Researcher: The target is subunit 5 of the actin-related protein 2/3 complex from Cryptophyceae, and the starting design is a 68-residue minibinder.

Target: MPSEDEQHRVAIQAREKQVLQLLSRPSAALKAALTDPPYSAKSPDVRKSSMKVVVKAIQGVQEKEIAGVIDELSGEEQDVLMKYLYRGLEEVEACNSLLKWHAILTEKAGVGCIMRVLADRNKL

Starting design: MSEEEELEERVKKALREILKEYGLPPEKEYVRKQMRLIVKIVMKQVKKKDDESIRELARKLVKSFFQV

This is the structural model for those sequences.
């Protein structure tokens, strides 16, 4: 039986392929990237791999399109995105892109999103 | 106190001063929880461990997180 981490690695690799095929459709790419977050992963490398797939999806979005892409996400997907943005800010140099996404997501989803993310036991 | 604990206390001090400058009350739960994230980010991302570098990064994060 493959370990949970190995199962996550396989799923993340498949997700990356899907995201890369969807980059011309930014909302679809981001929704795919947000699927099945690896909350049970033990390895930091698995979590980092998942986060990098999300970063690829958001980097393909023009600044003027960010708000529209966020509007197409469900509330649950917005909460998952917020988790990835906070993790990305820890792991990559303070990226103006990540800060911009965080600011726009905060404006649209509100403080309630942040408070749910901060209180949630499921971490990324 | 270890070097990491000393740096963390310096980051927290700078952050409290910056929040006061923007009128962000640290007793509000939202502000307190965001402070914790900002401290963690500054600890990992600051280039130089001097007060000026700490303040510069912390201010950038406060302005972005609280949209001020």
């Amino acid at each position: 039986m493959p370990s949970e981490d190995e199962q996550h690695r396989v799923a993340i690799q498949a997700r990356e392929k899907q995201v890369l095929q969807l980059l011309s459709r930014p909302s679809a790419a981001l929704k795919a990237a947000l699927t099945d977050p690896p909350y049970s992963a033990k390895s930091p490398d698995v979590r980092k791999s998942s986060m990098k797939v999300v970063v690829k999806a958001i980097q393909g979005v023009q600044e003027k399109e960010i708000a529209g892409v966020i509007d197409e996400l469900s509330g649950e997907e917005q909460d998952v995105l917020m988790k990835y943005l906070y993790r990305g800010l820890e792991e990559v140099e303070a990226c103006n892109s990540l800060l911009k996404w965080h600011a726009i997501l905060t404006e649209k989803a509100g403080v309630g999103c942040i408070m749910r993310v901060l209180a949630d036991r499921n971490k990324l | 106190m270890s070097e990491e604990e000393e740096l963390e206390e310096r980051v927290k001090k700078a952050l409290r001063e910056i929040l006061k400058e923007y009128g962000l009350p640290p007793e509000k739960e939202y502000v307190r929880k965001q402070m914790r994230l900002i401290v963690k980010i500054v600890m990992k991302q600051v280039k130089k461990k001097d007060d000026e570098s700490i303040r510069e990064l912390a201010r950038k994060l406060v302005k972005s997180f609280f949209q001020v």

How does it sit?

Modeller: Every structure and outcome here is computed, with nothing measured. The binder's second helix lies along a mostly helical site. Its Glu29, Tyr30 and Lys33 cover the target's hydrophobic Val111, Ile114, Met115 and Leu118. Binder Gln34 hydrogen-bonds to target Tyr86, with Leu37 packed alongside, while Lys40, Ile41 and Lys44 gather around target Glu90. From the third helix, Phe65 meets target Tyr86, Leu89 and His102.

Researcher: The first trial is K33F/Q34E/L37M, all in the second helix. What happens?

Modeller: Predicted affinity rises, and this becomes the working design. Phe33 trades target Met115 for Tyr86 and Ile114, keeping Leu118. Glu34 retains the hydrogen bond to Tyr86 and adds packing on Ile114, while Met37 keeps Tyr86 but leaves Leu118. A ring may suit this greasy patch better than lysine, though no swap can take sole credit.

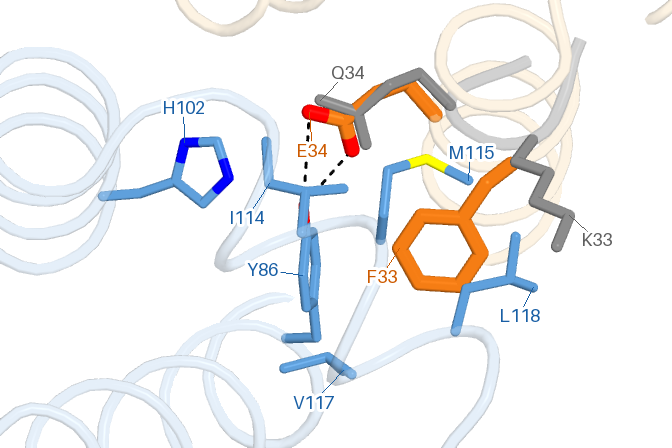
Q34E and K33F near target Tyr86, Ile114 and Leu118, with old side chains gray, new ones orange and target residues blue. Here and below, any dashes link polar atoms that lie close in one sampled model; the text goes by what most predictions agree on, which may be fewer bonds.

Researcher: What about K44E/Q67E?

Modeller: The predicted effect is strongly negative, with no reliable binding arrangement. Lys44 forms salt bridges with target Glu90 and Glu91, so glutamate there probably faces repulsion. The second swap alters the binder's tail, where Gln67 hydrogen-bonds to the backbone of target Ala103.

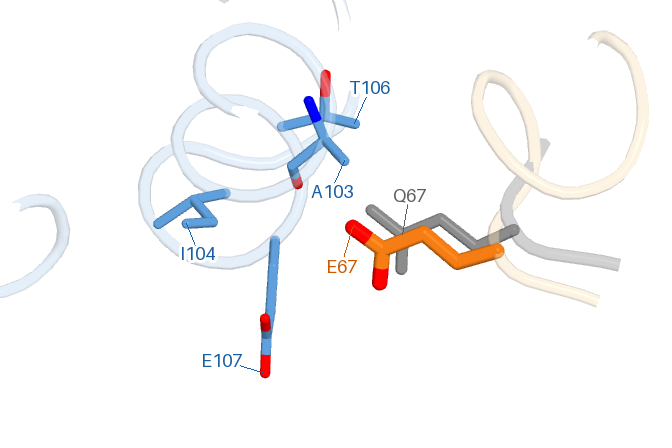
Q67E beside target Ala103, Thr106 and Glu107.

Researcher: And E29Y/I41E/L61I?

Modeller: Predicted affinity falls sharply, and the binder's placement becomes uncertain. In the working design, Glu29 rests on target Met115 and Leu118, Ile41 on Leu89 and Glu90, and Leu61 only grazes Leu99. Burying an acid beside Glu90 is my main suspect.

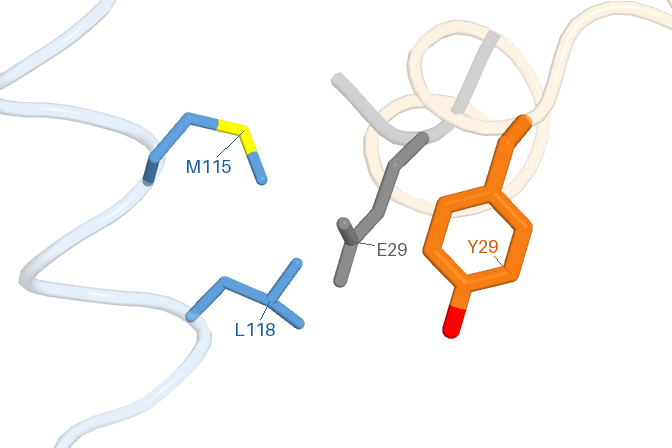
E29Y near target Met115 and Leu118, with the variant overlaid on the earlier pose.

Researcher: How does F33K/K40L fare?

Modeller: The predicted effect is very negative, without a dependable pose. The swaps remove the ring against target Tyr86, Ile114 and Leu118, and a positive charge beside Glu90. The starting design docks with Lys33, so that lysine alone may not explain it.

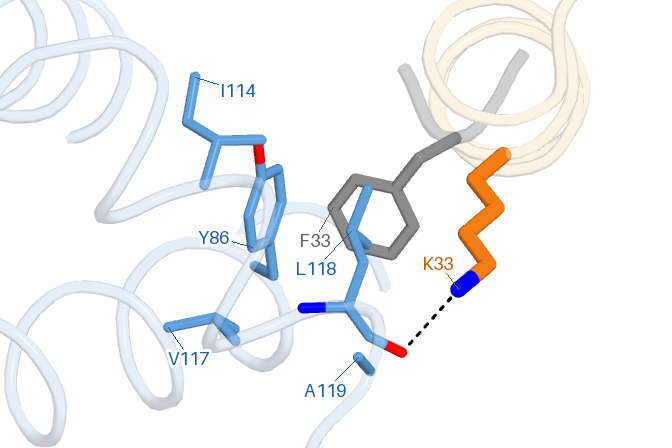
F33K beside target Tyr86, Ile114 and Leu118.

Researcher: What comes of Y30H/F33R/E34D?

Modeller: Predicted affinity drops steeply, and no convincing complex forms. Binder Tyr30 and Phe33 cover hydrophobic surface, including target Val111 and Ile114, which more polar replacements probably suit less well. Aspartate may also be too short for Glu34's hydrogen bond to Tyr86.

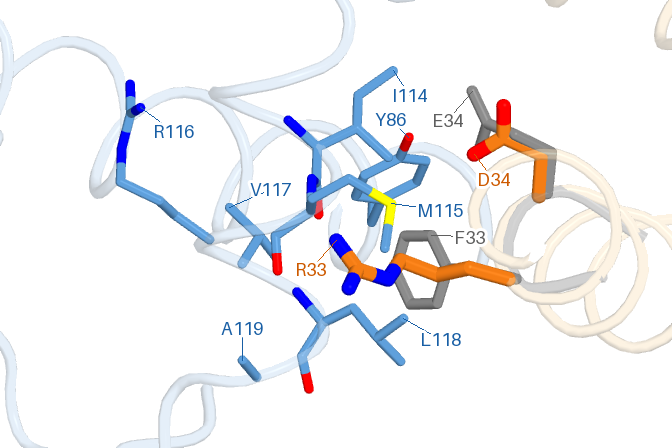
F33R and E34D near target Tyr86, Ile114 and Leu118, with the variant overlaid on the earlier pose.

Researcher: What does K40R/Q67Y do?

Modeller: Predicted affinity is essentially unchanged, so the working design stays. Arg40 adds a salt bridge to target Glu90 but approaches the like-charged Arg87. Tyr67 keeps the backbone bond to Ala103, packs there and adds a bond to Glu107, while binder Ile41 loses Glu90. Gains and costs may cancel.

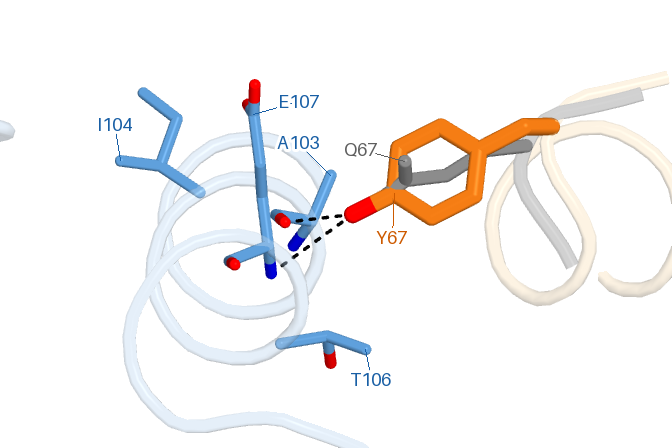
Q67Y beside target Ala103 and Glu107.

Researcher: And M37I/S64I/Q67E?

Modeller: The predicted effect is heavily negative. Ile37 still meets target Tyr86, and Ile64, like the serine, makes only glancing contact. Glu67 gives up the Ala103 hydrogen bond and rests on Thr106. Binder Arg36 and Lys40 gain salt bridges to Glu90, but Glu29, Tyr30 and Glu34 lose packing on the hydrophobic patch, which may matter more.

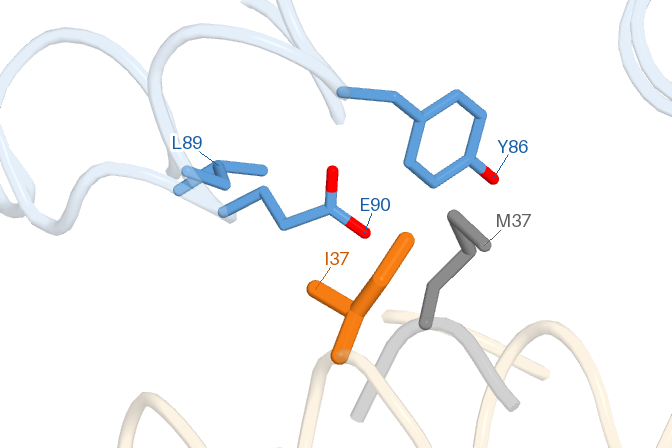
M37I near target Tyr86, Leu89 and Glu90.

Researcher: Where does E34K/I41N lead?

Modeller: To a large fall in predicted affinity, with the pose unresolved. Lysine cannot accept a hydrogen bond from target Tyr86 as Glu34 can, and asparagine offers Leu89 less nonpolar surface than Ile41. Either could be responsible.

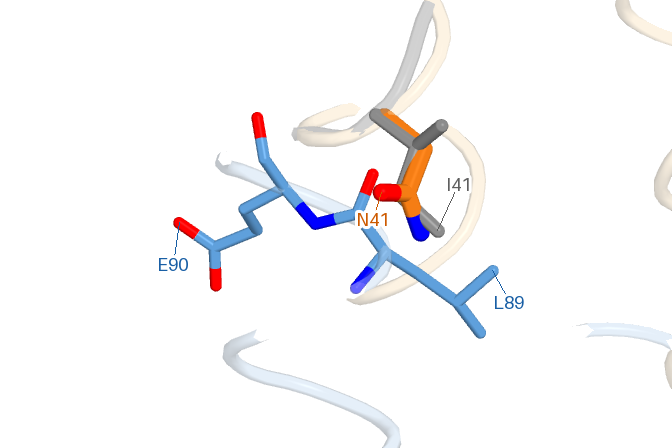
I41N near target Leu89 and Glu90, with the variant overlaid on the earlier pose.

Researcher: How about R36K/K60Q/S64V?

Modeller: Predicted affinity falls. Neither residue at binder position 36 holds a lasting contact. Val64 gains packing on target Leu99 and Ala103, but Gln60 loses the lysine's hydrogen bond to Asn96 and its packing on Leu99, perhaps for lack of reach. Binder Lys44 also loses its Glu90 salt bridge.

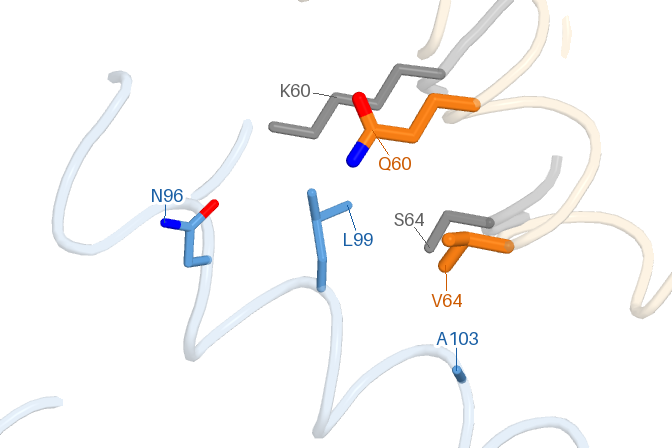
S64V and K60Q near target Asn96, Leu99 and Ala103.

Researcher: What is the result of Y30L/E34D/I41A?

Modeller: A strongly negative predicted effect, leaving no trustworthy pose. All three side chains shrink, plausibly weakening Tyr30's contact with target Val111, Glu34's with Tyr86, and Ile41's with Leu89 and Glu90.

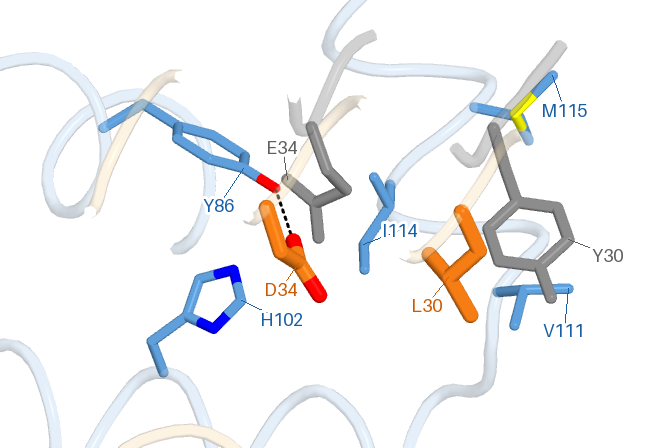
Y30L and E34D near target Tyr86, Val111 and Ile114.

Researcher: And E8K/K40R/K48E?

Modeller: The predicted effect is positive, making this the working design. Arg40 lies against target Glu90 as the lysine does. Binder positions 8, in the first helix, and 48, in a loop, have no stable target contact before or after. The contacts don't explain the gain, and K40R brings no net benefit when paired with Q67Y.

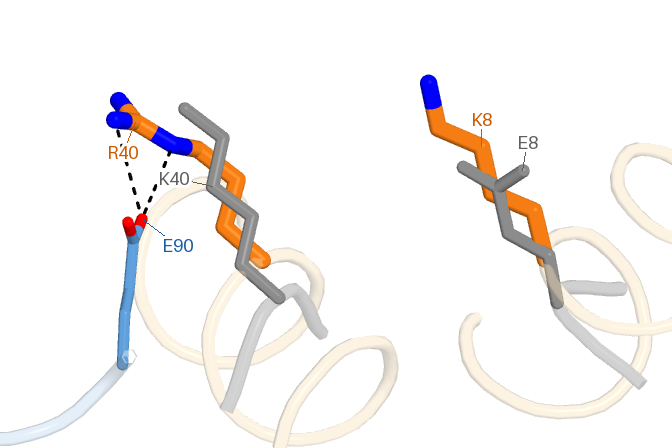
K40R and E8K, with target Glu90.

Researcher: What happens with R40A/I41T/K44H?

Modeller: Predicted affinity falls a long way. Ala40 and His44 merely brush target Glu90, the salt bridge from position 44 to Glu91 disappears, and Thr41 meets Leu99 instead of Leu89 and Glu90. This acidic stretch seems to favor long, positive side chains.

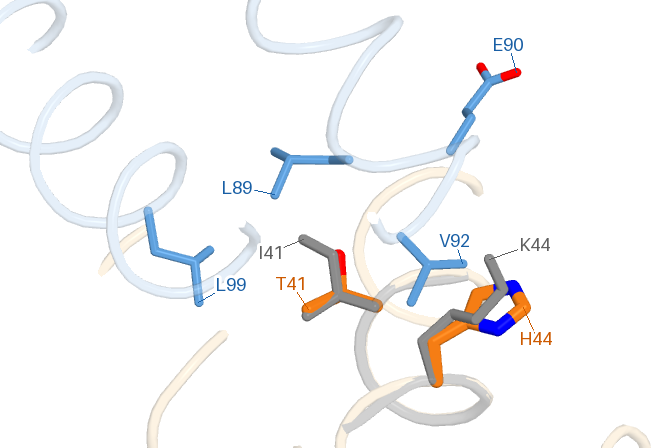
K44H and I41T near target Leu89, Glu90 and Leu99, with the old binder overlaid on the new pose.

Researcher: What about E34V/F65L?

Modeller: The predicted effect is sharply negative. Val34 cannot hydrogen-bond to target Tyr86 and loses Ile114. Leu65 keeps Leu99 and His102 but lacks the phenylalanine's contacts with Tyr86 and Leu89. Both swaps loosen the hold on Tyr86, a likely cause.

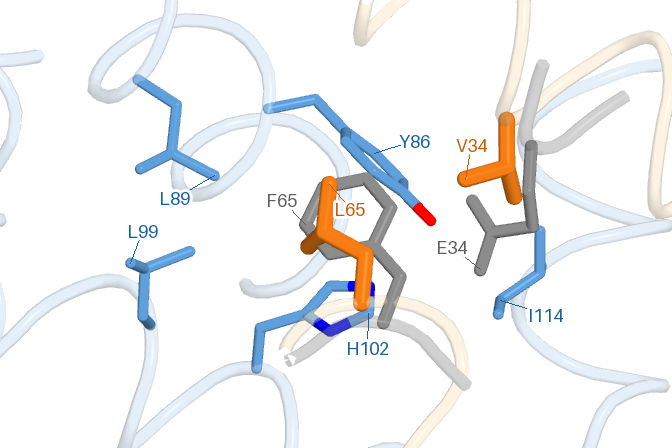
F65L and E34V near target Tyr86, Leu89 and His102.

Researcher: How does Y30M/R40L/Q67L do?

Modeller: Predicted affinity is much lower. Met30 keeps target Val111 but shifts from Ile114 toward Thr106 and Gly110. Leu40 lets go of Glu90, and Leu67 loses the Ala103 bond. Binder Phe33 also moves from Tyr86 and Ile114 to Val111 and Met115, suggesting that the helix slips.

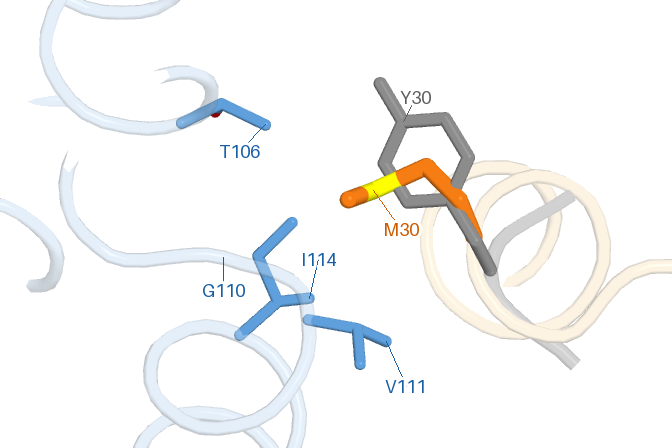
Y30M near target Thr106, Gly110 and Val111, with the old binder overlaid on the new pose.

Researcher: And F33S/F65E?

Modeller: The predicted effect is severely negative, and the binder finds no settled position. Both rings border target Tyr86, with Phe33 also covering Ile114 and Leu118, and Phe65 covering Leu89, Leu99 and His102. A small serine and a charged glutamate probably cannot replace that packing.

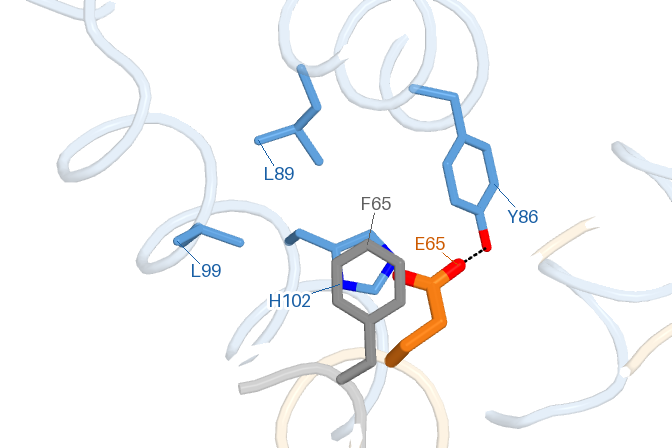
F65E beside target Tyr86, Leu89, Leu99 and His102.

Researcher: What does K28E/F33L give?

Modeller: Predicted affinity rises greatly, and this becomes the working design. Binder position 28, in a loop, makes no persistent contact either way. Leu33 leaves target Tyr86 and Ile114, keeps Leu118 and picks up Met115. Binder Tyr30 gains Met115 and Met37 gains Glu90 and Leu118, though Gln45 loses a backbone bond to Leu89. The smaller hydrophobe may let its neighbors settle closer, but K28E could contribute too.

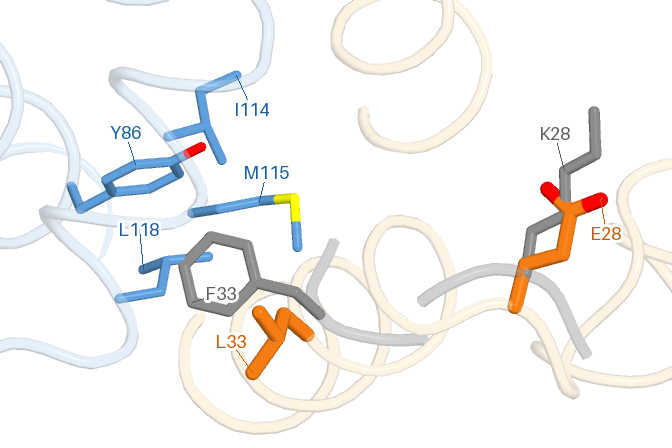
F33L and K28E, with target Tyr86, Ile114, Met115 and Leu118.

Researcher: Which design is best overall?

Modeller: That one, carrying E8K/K28E/K33L/Q34E/L37M/K40R/K48E relative to the start. Its predicted affinity is far higher, and its interface is modelled with confidence.

Final design: MSEEEELKERVKKALREILKEYGLPPEEEYVRLEMRMIVRIVMKQVKEKDDESIRELARKLVKSFFQV

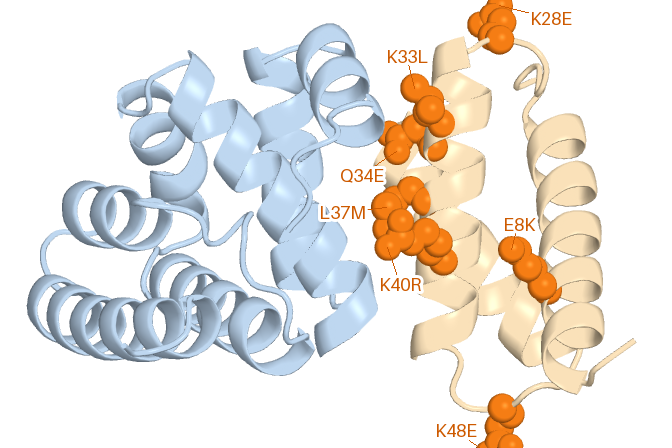
The final complex, with the target pale blue, the binder pale orange and side chains that differ from the start as orange spheres.

Researcher: So what does this target want from a binder?

Modeller: The predictions favor hydrophobic cover for target Val111, Ile114, Met115 and Leu118, using binder Tyr30 and Leu33, flanked by Glu29. Around target Tyr86 and Leu89, they favor a hydrogen-bond acceptor with enough reach, as in Glu34, plus nonpolar Met37, Ile41 and aromatic Phe65. The acidic Glu90 and Glu91 suit long, positive side chains at binder positions 40 and 44. At the edges, polar side chains serve: Gln45 bonds to the target's Glu90 backbone, Lys60 to Asn96, and Gln67 to the Ala103 backbone.

They disfavor acids at binder positions 41 and 44, small or polar replacements for the hydrophobic anchors, and losing the hydrogen bond to Tyr86. Because every trial combines swaps, these preferences remain inferences about each position.